Design review: a minibinder for NADH dehydrogenase

The target is NADH dehydrogenase from Pseudomonadota, possibly a single domain of it.

Target sequence: MALAYGSESEFEAYLRALINEQITKVAPSTYALKNKKAVDILICKDTPIPALFFIEVKYHQTKHGRLAFGSGKGSGFQPEIISAMPRYFESNLRWVLASEEYEPGKVLFLSSEVIRKYLAGGKVAEKFNNFQKRIFWEERWLDEADLVEQLRHWLGVNAAQSVIPRDLSQQAALSGEFTP

Starting binder sequence: SPEEERRELLEIIAEFDPEAARNALILLAILQEFAQYFGGDDDILEDGYDTFREYLEPVAERLRRERQ

In silico complex, binder last:
């Protein structure tokens, strides 16, 4: 399959379809859904352990020359939000990056730990809402087959290893409203 | 209202599969914690709840069909 993208929105749609075609068909209790405000894709999985997974999508267009994050009036992933990420979201959030220029037809699939290396946690990042472009040649690009394997591993294995806050699990049990 | 619809879907799920309803409540709690991480919760929570309804609807539909 060709990984041709015209926009970030088209890339997001491709990625949701890929997950729902390749992962959900094998694990039918897993659904990749469009989110608008906080992340781009929300993935719900209820078995064997309930977990939410989150994907932020970024698409680099050569004529714009940048890979932006956290733009606008304080919504989305600002540098402070990315730098102070809670452990659950560290495990259950991934960044999927694509570029018209660098390795067209492939993607980066990165944790927030890796992403933080490119926020230029110093002086340059304080003035820009962009990732440092060295991310494009310092990180390993995946073709579609590799991406599917990474997604399958992340969603399948990490569901059993994901840390669900104990208070949230106890809160649902203590509600009692769903006890027969 | 969206809140009433979500409650009704969860009640249908709970009647047929209480464990699935419990798991859905855990997912909603995680979603609420995620929205709080961004510091403002009304628009993010509302968007998240709308997205989560798209998860609940297929589950409730399947359970409704299986009652026959």
């Amino acid at each position: 399959m060709a990984l041709a993208y015209g926009s970030e929105s088209e890339f997001e749609a491709y990625l949701r379809a890929l997950i729902n075609e390749q992962i959900t068909k094998v694990a039918p209790s897993t659904y990749a859904l469009k989110n608008k405000k906080a992340v781009d894709i929300l993935i719900c999985k209820d078995t064997p352990i309930p977990a939410l997974f989150f994907i932020e999508v970024k698409y680099h267009q050569t004529k714009h020359g940048r890979l932006a994050f956290g733009s606008g009036k304080g919504s989305g992933f600002q540098p402070e939000i990315i730098s102070a990420m809670p452990r659950y979201f560290e495990s259950n959030l991934r960044w999927v990056l694509a570029s018209e220029e660098y390795e067209p037809g492939k993607v980066l699939f990165l944790s927030s730990e890796v992403i933080r290396k490119y926020l230029a946690g110093g002086k340059v990042a304080e003035k820009f809402n962009n990732f440092q472009k060295r991310i494009f040649w310092e990180e390993r690009w995946l073709d579609e087959a590799d991406l599917v394997e990474q997604l399958r591993h992340w969603l399948g294995v990490n569901a059993a290893q994901s840390v669900i806050p104990r208070d949230l699990s106890q809160q649902a049990a203590l509600s009692g409203e769903f006890t027969p | 209202s969206p809140e009433e619809e979500r409650r009704e879907l969860l009640e249908i799920i709970a009647e047929f599969d209480p464990e699935a309803a419990r798991n859905a409540l855990i997912l909603l709690a995680i979603l609420q914690e995620f929205a709080q991480y961004f510091g403002g919760d009304d628009d993010i929570l509302e968007d998240g709840y709308d997205t989560f309804r798209e998860y609940l609807e297929p589950v409730a539909e399947r359970l409704r069909r299986e009652r026959q």

All structures and binding effects described here are computed, not measured.

The first trial combines Y37L and F38N in the binder's second helix. Predicted affinity declines sharply from the reference, which is the starting design. Binder Tyr37 hydrogen-bonds to the backbone of target Ile81 and lies against Ile81, Met85, Pro86 and Phe89. Leucine stays in this patch but loses the bond and Met85. Binder Phe38 covers target Ala38, Gly76, Phe77 and Ile81, whereas asparagine only grazes that largely nonpolar surface. Either mutation could be responsible.

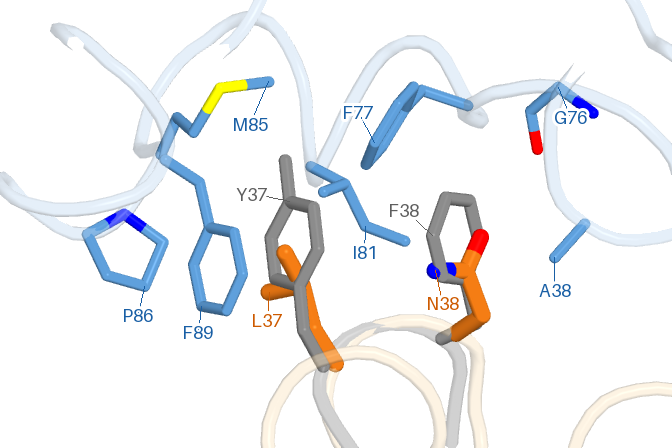
Y37L and F38N near target Phe77, Ile81, Met85, Pro86 and Phe89, with old side chains gray, new ones orange and target residues blue. Here and below, any dashes link polar atoms that lie close in one sampled model; only those that persist from model to model count as bonds in the text.

Next comes D47V, in the third helix, and the mutant looks like a big step backward in the prediction. Binder Asp47 hydrogen-bonds to target Asn35 and the backbone of Lys36 and Lys37. Valine's side chain cannot do this, and only a contact with Lys37 remains. The pose shifts, and a new salt bridge from binder Asp50 to target Lys36 does not compensate. The aspartate probably anchors the helix to this loop.

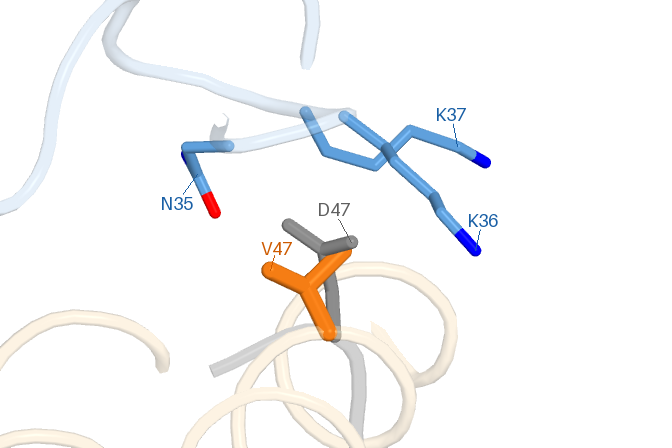
D47V beside target Asn35, Lys36 and Lys37.

Set against the reference, the L31Q variant has far inferior predicted binding. Glutamine in the second helix still meets target Leu52, as binder Leu31 does, but putting an amide against a hydrophobic strand residue likely costs hydration without earning a hydrogen bond. Binder contacts with target Leu168 and Phe178 also disappear.

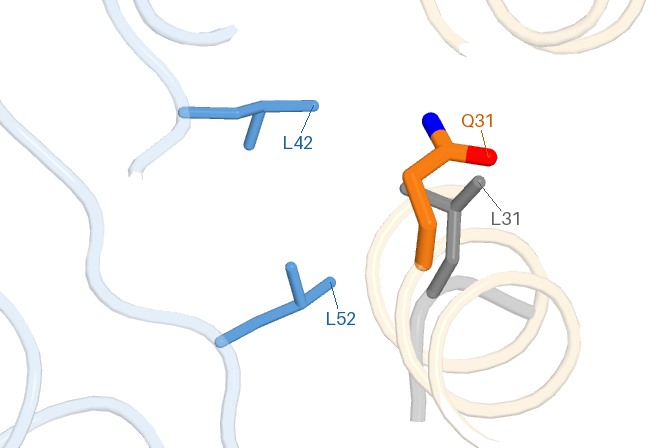
L31Q with target Leu42 and Leu52.

For L25F with I44L, predicted affinity falls steeply. Binder Leu25, in the second helix, rests against target Glu177 and Phe178, while phenylalanine finds no lasting partner. In the third helix, Leu44 keeps the isoleucine's contact with target Lys37 and adds Ala38, but binder Phe38 loses Ala38. Both mutations preserve hydrophobicity, so shape may be the problem, though neither is tested alone.

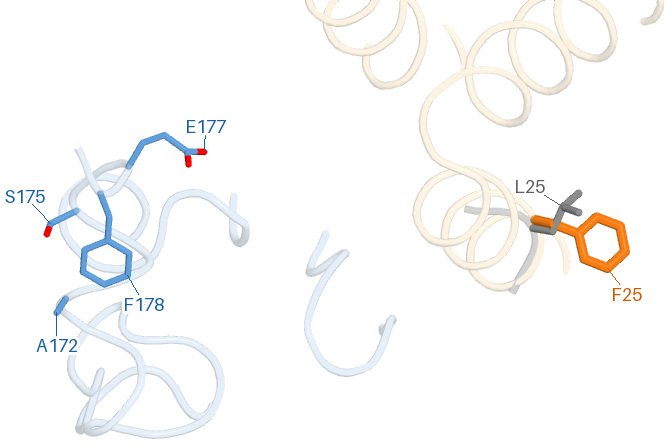
L25F with target Ala172, Ser175, Glu177 and Phe178.

The A14I mutant looks like a step backward in the model. Binder Ala14, in the first helix, touches target Phe178. Isoleucine does not, and binder Leu10 and Leu25 lose that ring too. The larger, branched side chain may crowd the space where the target's tail settles.

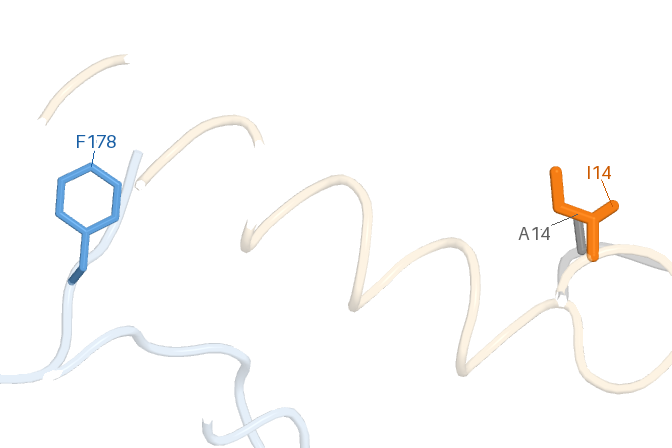
A14I near target Phe178.

When Y37A is paired with D47V, predicted binding is far inferior to the reference. The complex cannot be modelled with confidence, so the new contacts are unknown. The mutations remove the binder side chains that hydrogen-bond to target Ile81 and the Asn35 loop. Since D47V is already very costly alone, the alanine's share is uncertain.

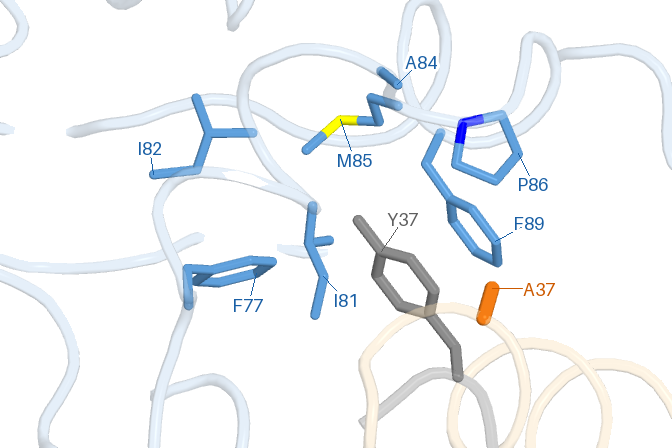
Y37A with target Phe77, Ile81, Met85, Pro86 and Phe89.

With L25R and I30G, both in the second helix, computed affinity declines. Arginine gives up binder Leu25's contacts with target Glu177 and Phe178. Binder Ile30 sits against target Leu52, Tyr88 and Ile164, whereas glycine only brushes Leu52 and Leu168, and the pose moves. Lost hydrophobic contact and glycine's poor helix propensity are plausible causes, but the two mutations cannot be separated.

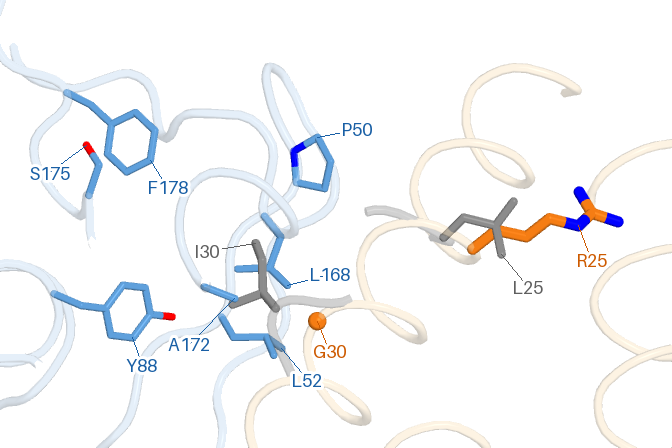
I30G and L25R with target Pro50, Leu52, Tyr88, Leu168 and Phe178.

L10Y, in the first helix, looks like a major setback in the prediction. Tyrosine touches target Phe178 just as binder Leu10 does, so the local contact explains little. Farther away, binder Asp43 gains a salt bridge to target Lys37, but binder Phe38 loses target Ala38 and Gly76, and binder Asp47 loses its bond to Asn35. The bulkier ring may disturb how the helices sit.

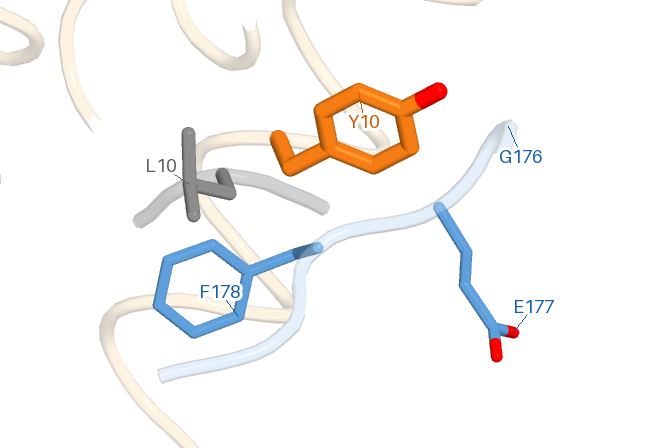
L10Y with target Gly176, Glu177 and Phe178.

The variant carrying N23R and F38V, both in the second helix, shows superior predicted binding and becomes the reference. Binder Asn23 hydrogen-bonds to the backbone of target Asp46 and touches Pro50. Arginine forms a salt bridge with Asp46 instead and lies along Thr47 and Pro50. Val38 keeps only target Phe77 from the phenylalanine's patch, and in the shifted pose binder Phe34 also reaches Phe77. The charge pair is an attractive explanation, but neither mutation is isolated.

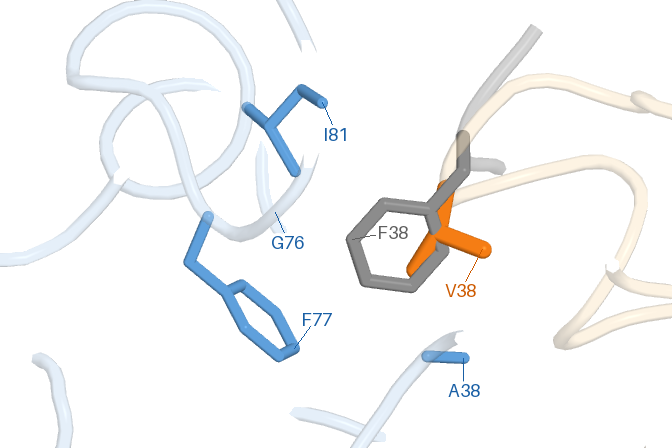
F38V with target Ala38, Gly76, Phe77 and Ile81.

Predicted affinity improves on the new reference with E61A, which is carried forward. Neither glutamate nor alanine at this third-helix position makes sustained contact with the target, although binder Phe52 picks up target Cys44. The contacts offer no direct explanation; alanine may stabilize the helix, or removing a negative charge may help.

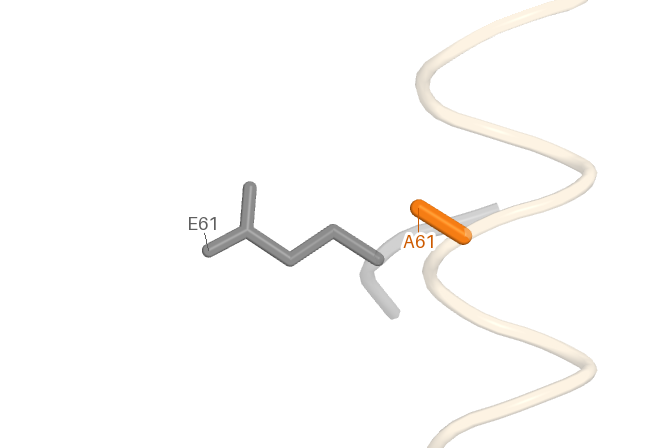
E61A, with no target residue close enough to be drawn.

The F34H mutant looks like a large step backward in the model, and its placement on the target is unreliable. Binder Phe34, in the second helix, fills a hydrophobic site formed by target Ala38, Val39, Phe54, Phe77, Phe89 and Leu93. Histidine is smaller and more polar, and its ring nitrogens would probably find few partners there.

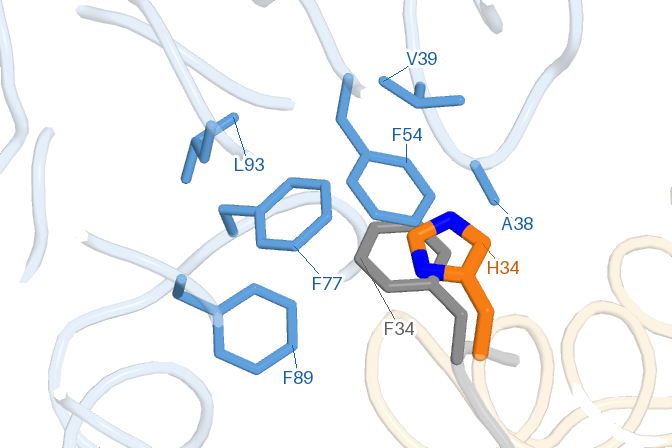
F34H among target Ala38, Val39, Phe54, Phe77, Phe89 and Leu93.

Compared with the reference, G48L gives superior predicted binding and is kept. Binder Gly48, in the third helix, only skims target Asn35. Leucine reaches target Ala38, while binder Phe34 gives up Ala38 and Leu93. The gain may come from filling space beside the loop, from replacing a flexible glycine with a good helix former, or both.

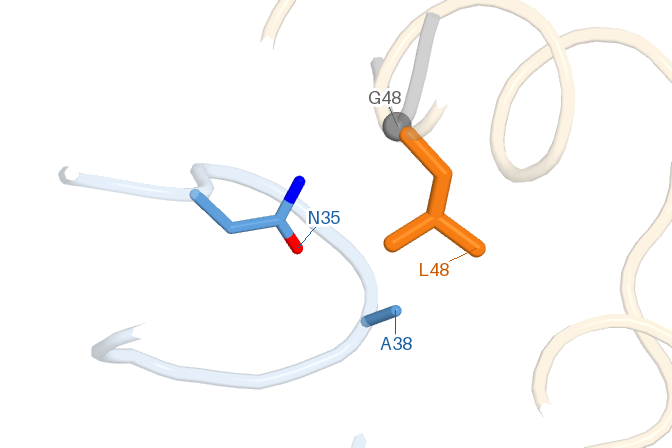
G48L beside target Asn35 and Ala38.

E11S together with F52G lowers predicted affinity. Position 11, in the first helix, stays clear of the target with either side chain. In the third helix, glycine removes binder Phe52's contact with target Cys44. Binder Leu31 also loses target Leu42, and binder Thr51 loses its bond to the Lys34 backbone. This points toward F52G loosening the helix's fit, although E11S could contribute.

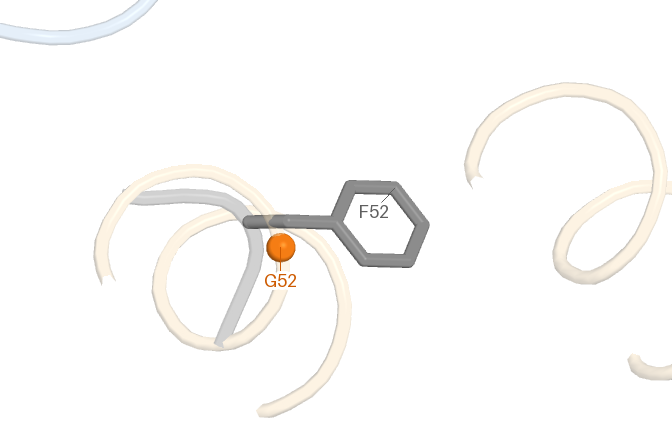
F52G, with the old binder laid onto the new pose and no target residue close enough to be drawn.

T51R looks like a long step backward in the prediction. Binder Thr51, in the third helix, nestles against target Leu33, Asn35 and Leu42, hydrogen-bonding to Asn35 and the Lys34 backbone. Arginine keeps all of this except the Asn35 bond, but binder Leu31, Phe34 and Leu48 lose target Leu42, Val39 and Ala38, respectively. A long, positive side chain probably fits poorly in this close space beside a lysine-rich loop.

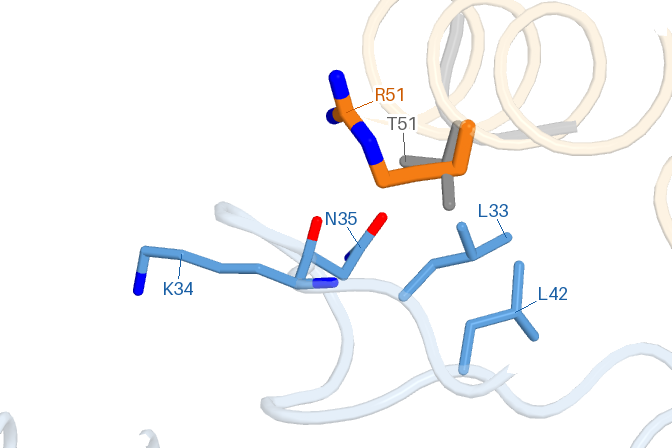
T51R with target Leu33, Lys34, Asn35 and Leu42.

The L31A variant is inferior to the reference in predicted binding. Binder Leu31 now spans target Leu42 and Leu52, and alanine scarcely reaches Leu52. New contacts from binder Ile30 and Phe34 do not offset the loss. Together with L31Q, this suggests that the position needs both bulk and nonpolar character.

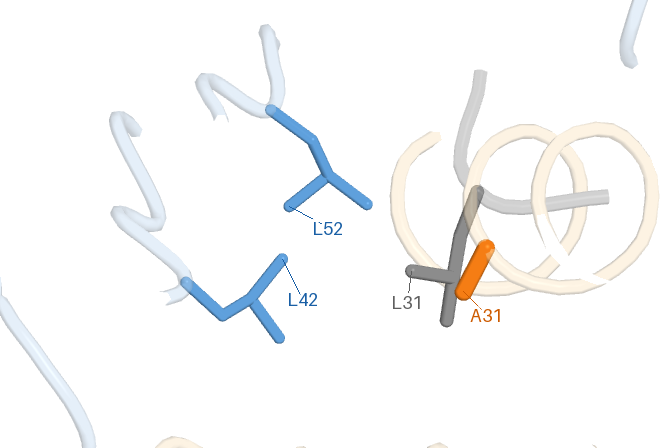
L31A with target Leu42 and Leu52.

V59I brings no real departure from the reference in predicted affinity and is not kept. Binder Val59, in the third helix, makes only glancing contact with target Tyr31, and isoleucine makes none that persists. There seems to be little at stake at this edge of the interface.

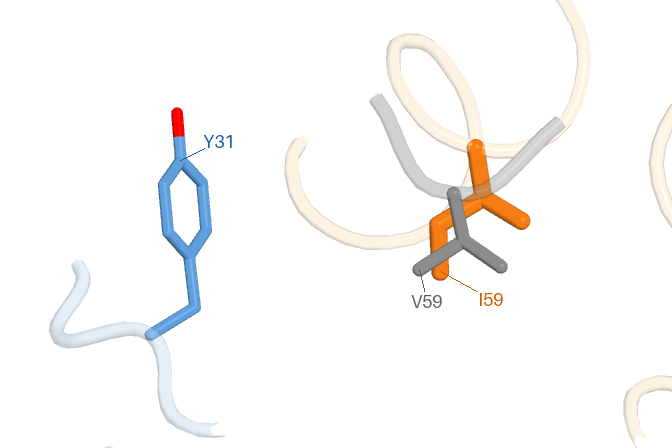
V59I near target Tyr31.

The E54D mutant looks like a wash in the model, so the reference stands. Binder Glu54, also in the third helix, grazes target Leu33 and Lys34, and the shorter aspartate grazes only Leu33. The charge is conserved and no firm interaction is lost, which likely explains the indifference.

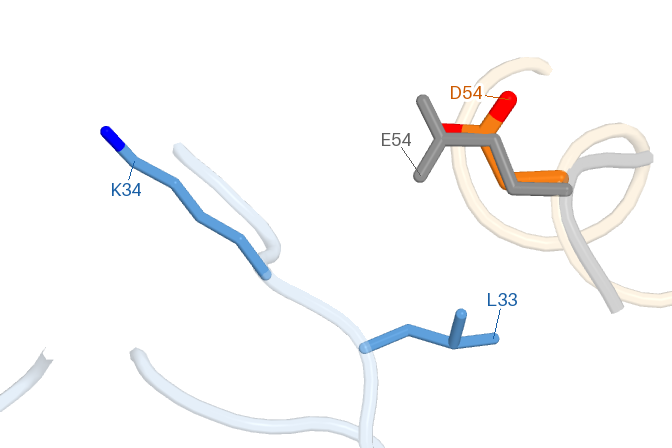
E54D near target Leu33 and Lys34.

The best design overall carries N23R, F38V, G48L and E61A. Its predicted binding is far better than the starting design's, and its interface is modelled with confidence.

Final binder sequence: SPEEERRELLEIIAEFDPEAARRALILLAILQEFAQYVGGDDDILEDLYDTFREYLEPVAARLRRERQ

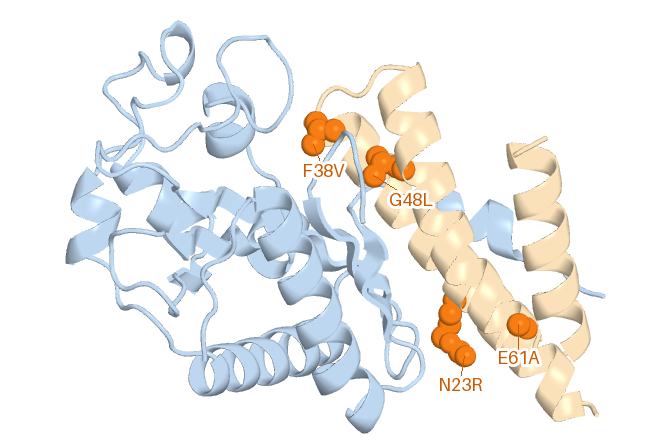
The final complex, with the target pale blue, the binder pale orange and side chains that differ from the start as orange spheres.

For this target, the predictions favor a hydrophobic second helix flanked by precise polar contacts. Binder position 34 favors phenylalanine among target Val39, Phe54, Phe77 and Phe89, and position 31 favors leucine across target Leu42 and Leu52. Binder Leu27 and Ile30 extend that nonpolar face. Binder Tyr37 is worth retaining for its fit around target Ile81 and its backbone hydrogen bond, though it is never mutated alone. Arginine at 23, facing target Asp46, and valine at 38, facing target Phe77, are supported only as a pair.

On the third helix, the predictions favor aspartate at 47 and a compact threonine at 51 to hydrogen-bond with the target's Lys34 to Lys37 stretch. They also favor leucine at 48 against target Ala38, alanine at 61 away from the interface, and probably phenylalanine at 52 against target Cys44. Positions 54 and 59 tolerate the conservative mutations tried.

The predictions argue against polar side chains at binder positions 31 and 34, shrinking Leu31, replacing Asp47 with a hydrophobe, and putting arginine at 51. They also discourage extra bulk at 10, 14 and perhaps 25, near target Phe178, although contact with that residue comes and goes and is a poor guide to predicted binding by itself.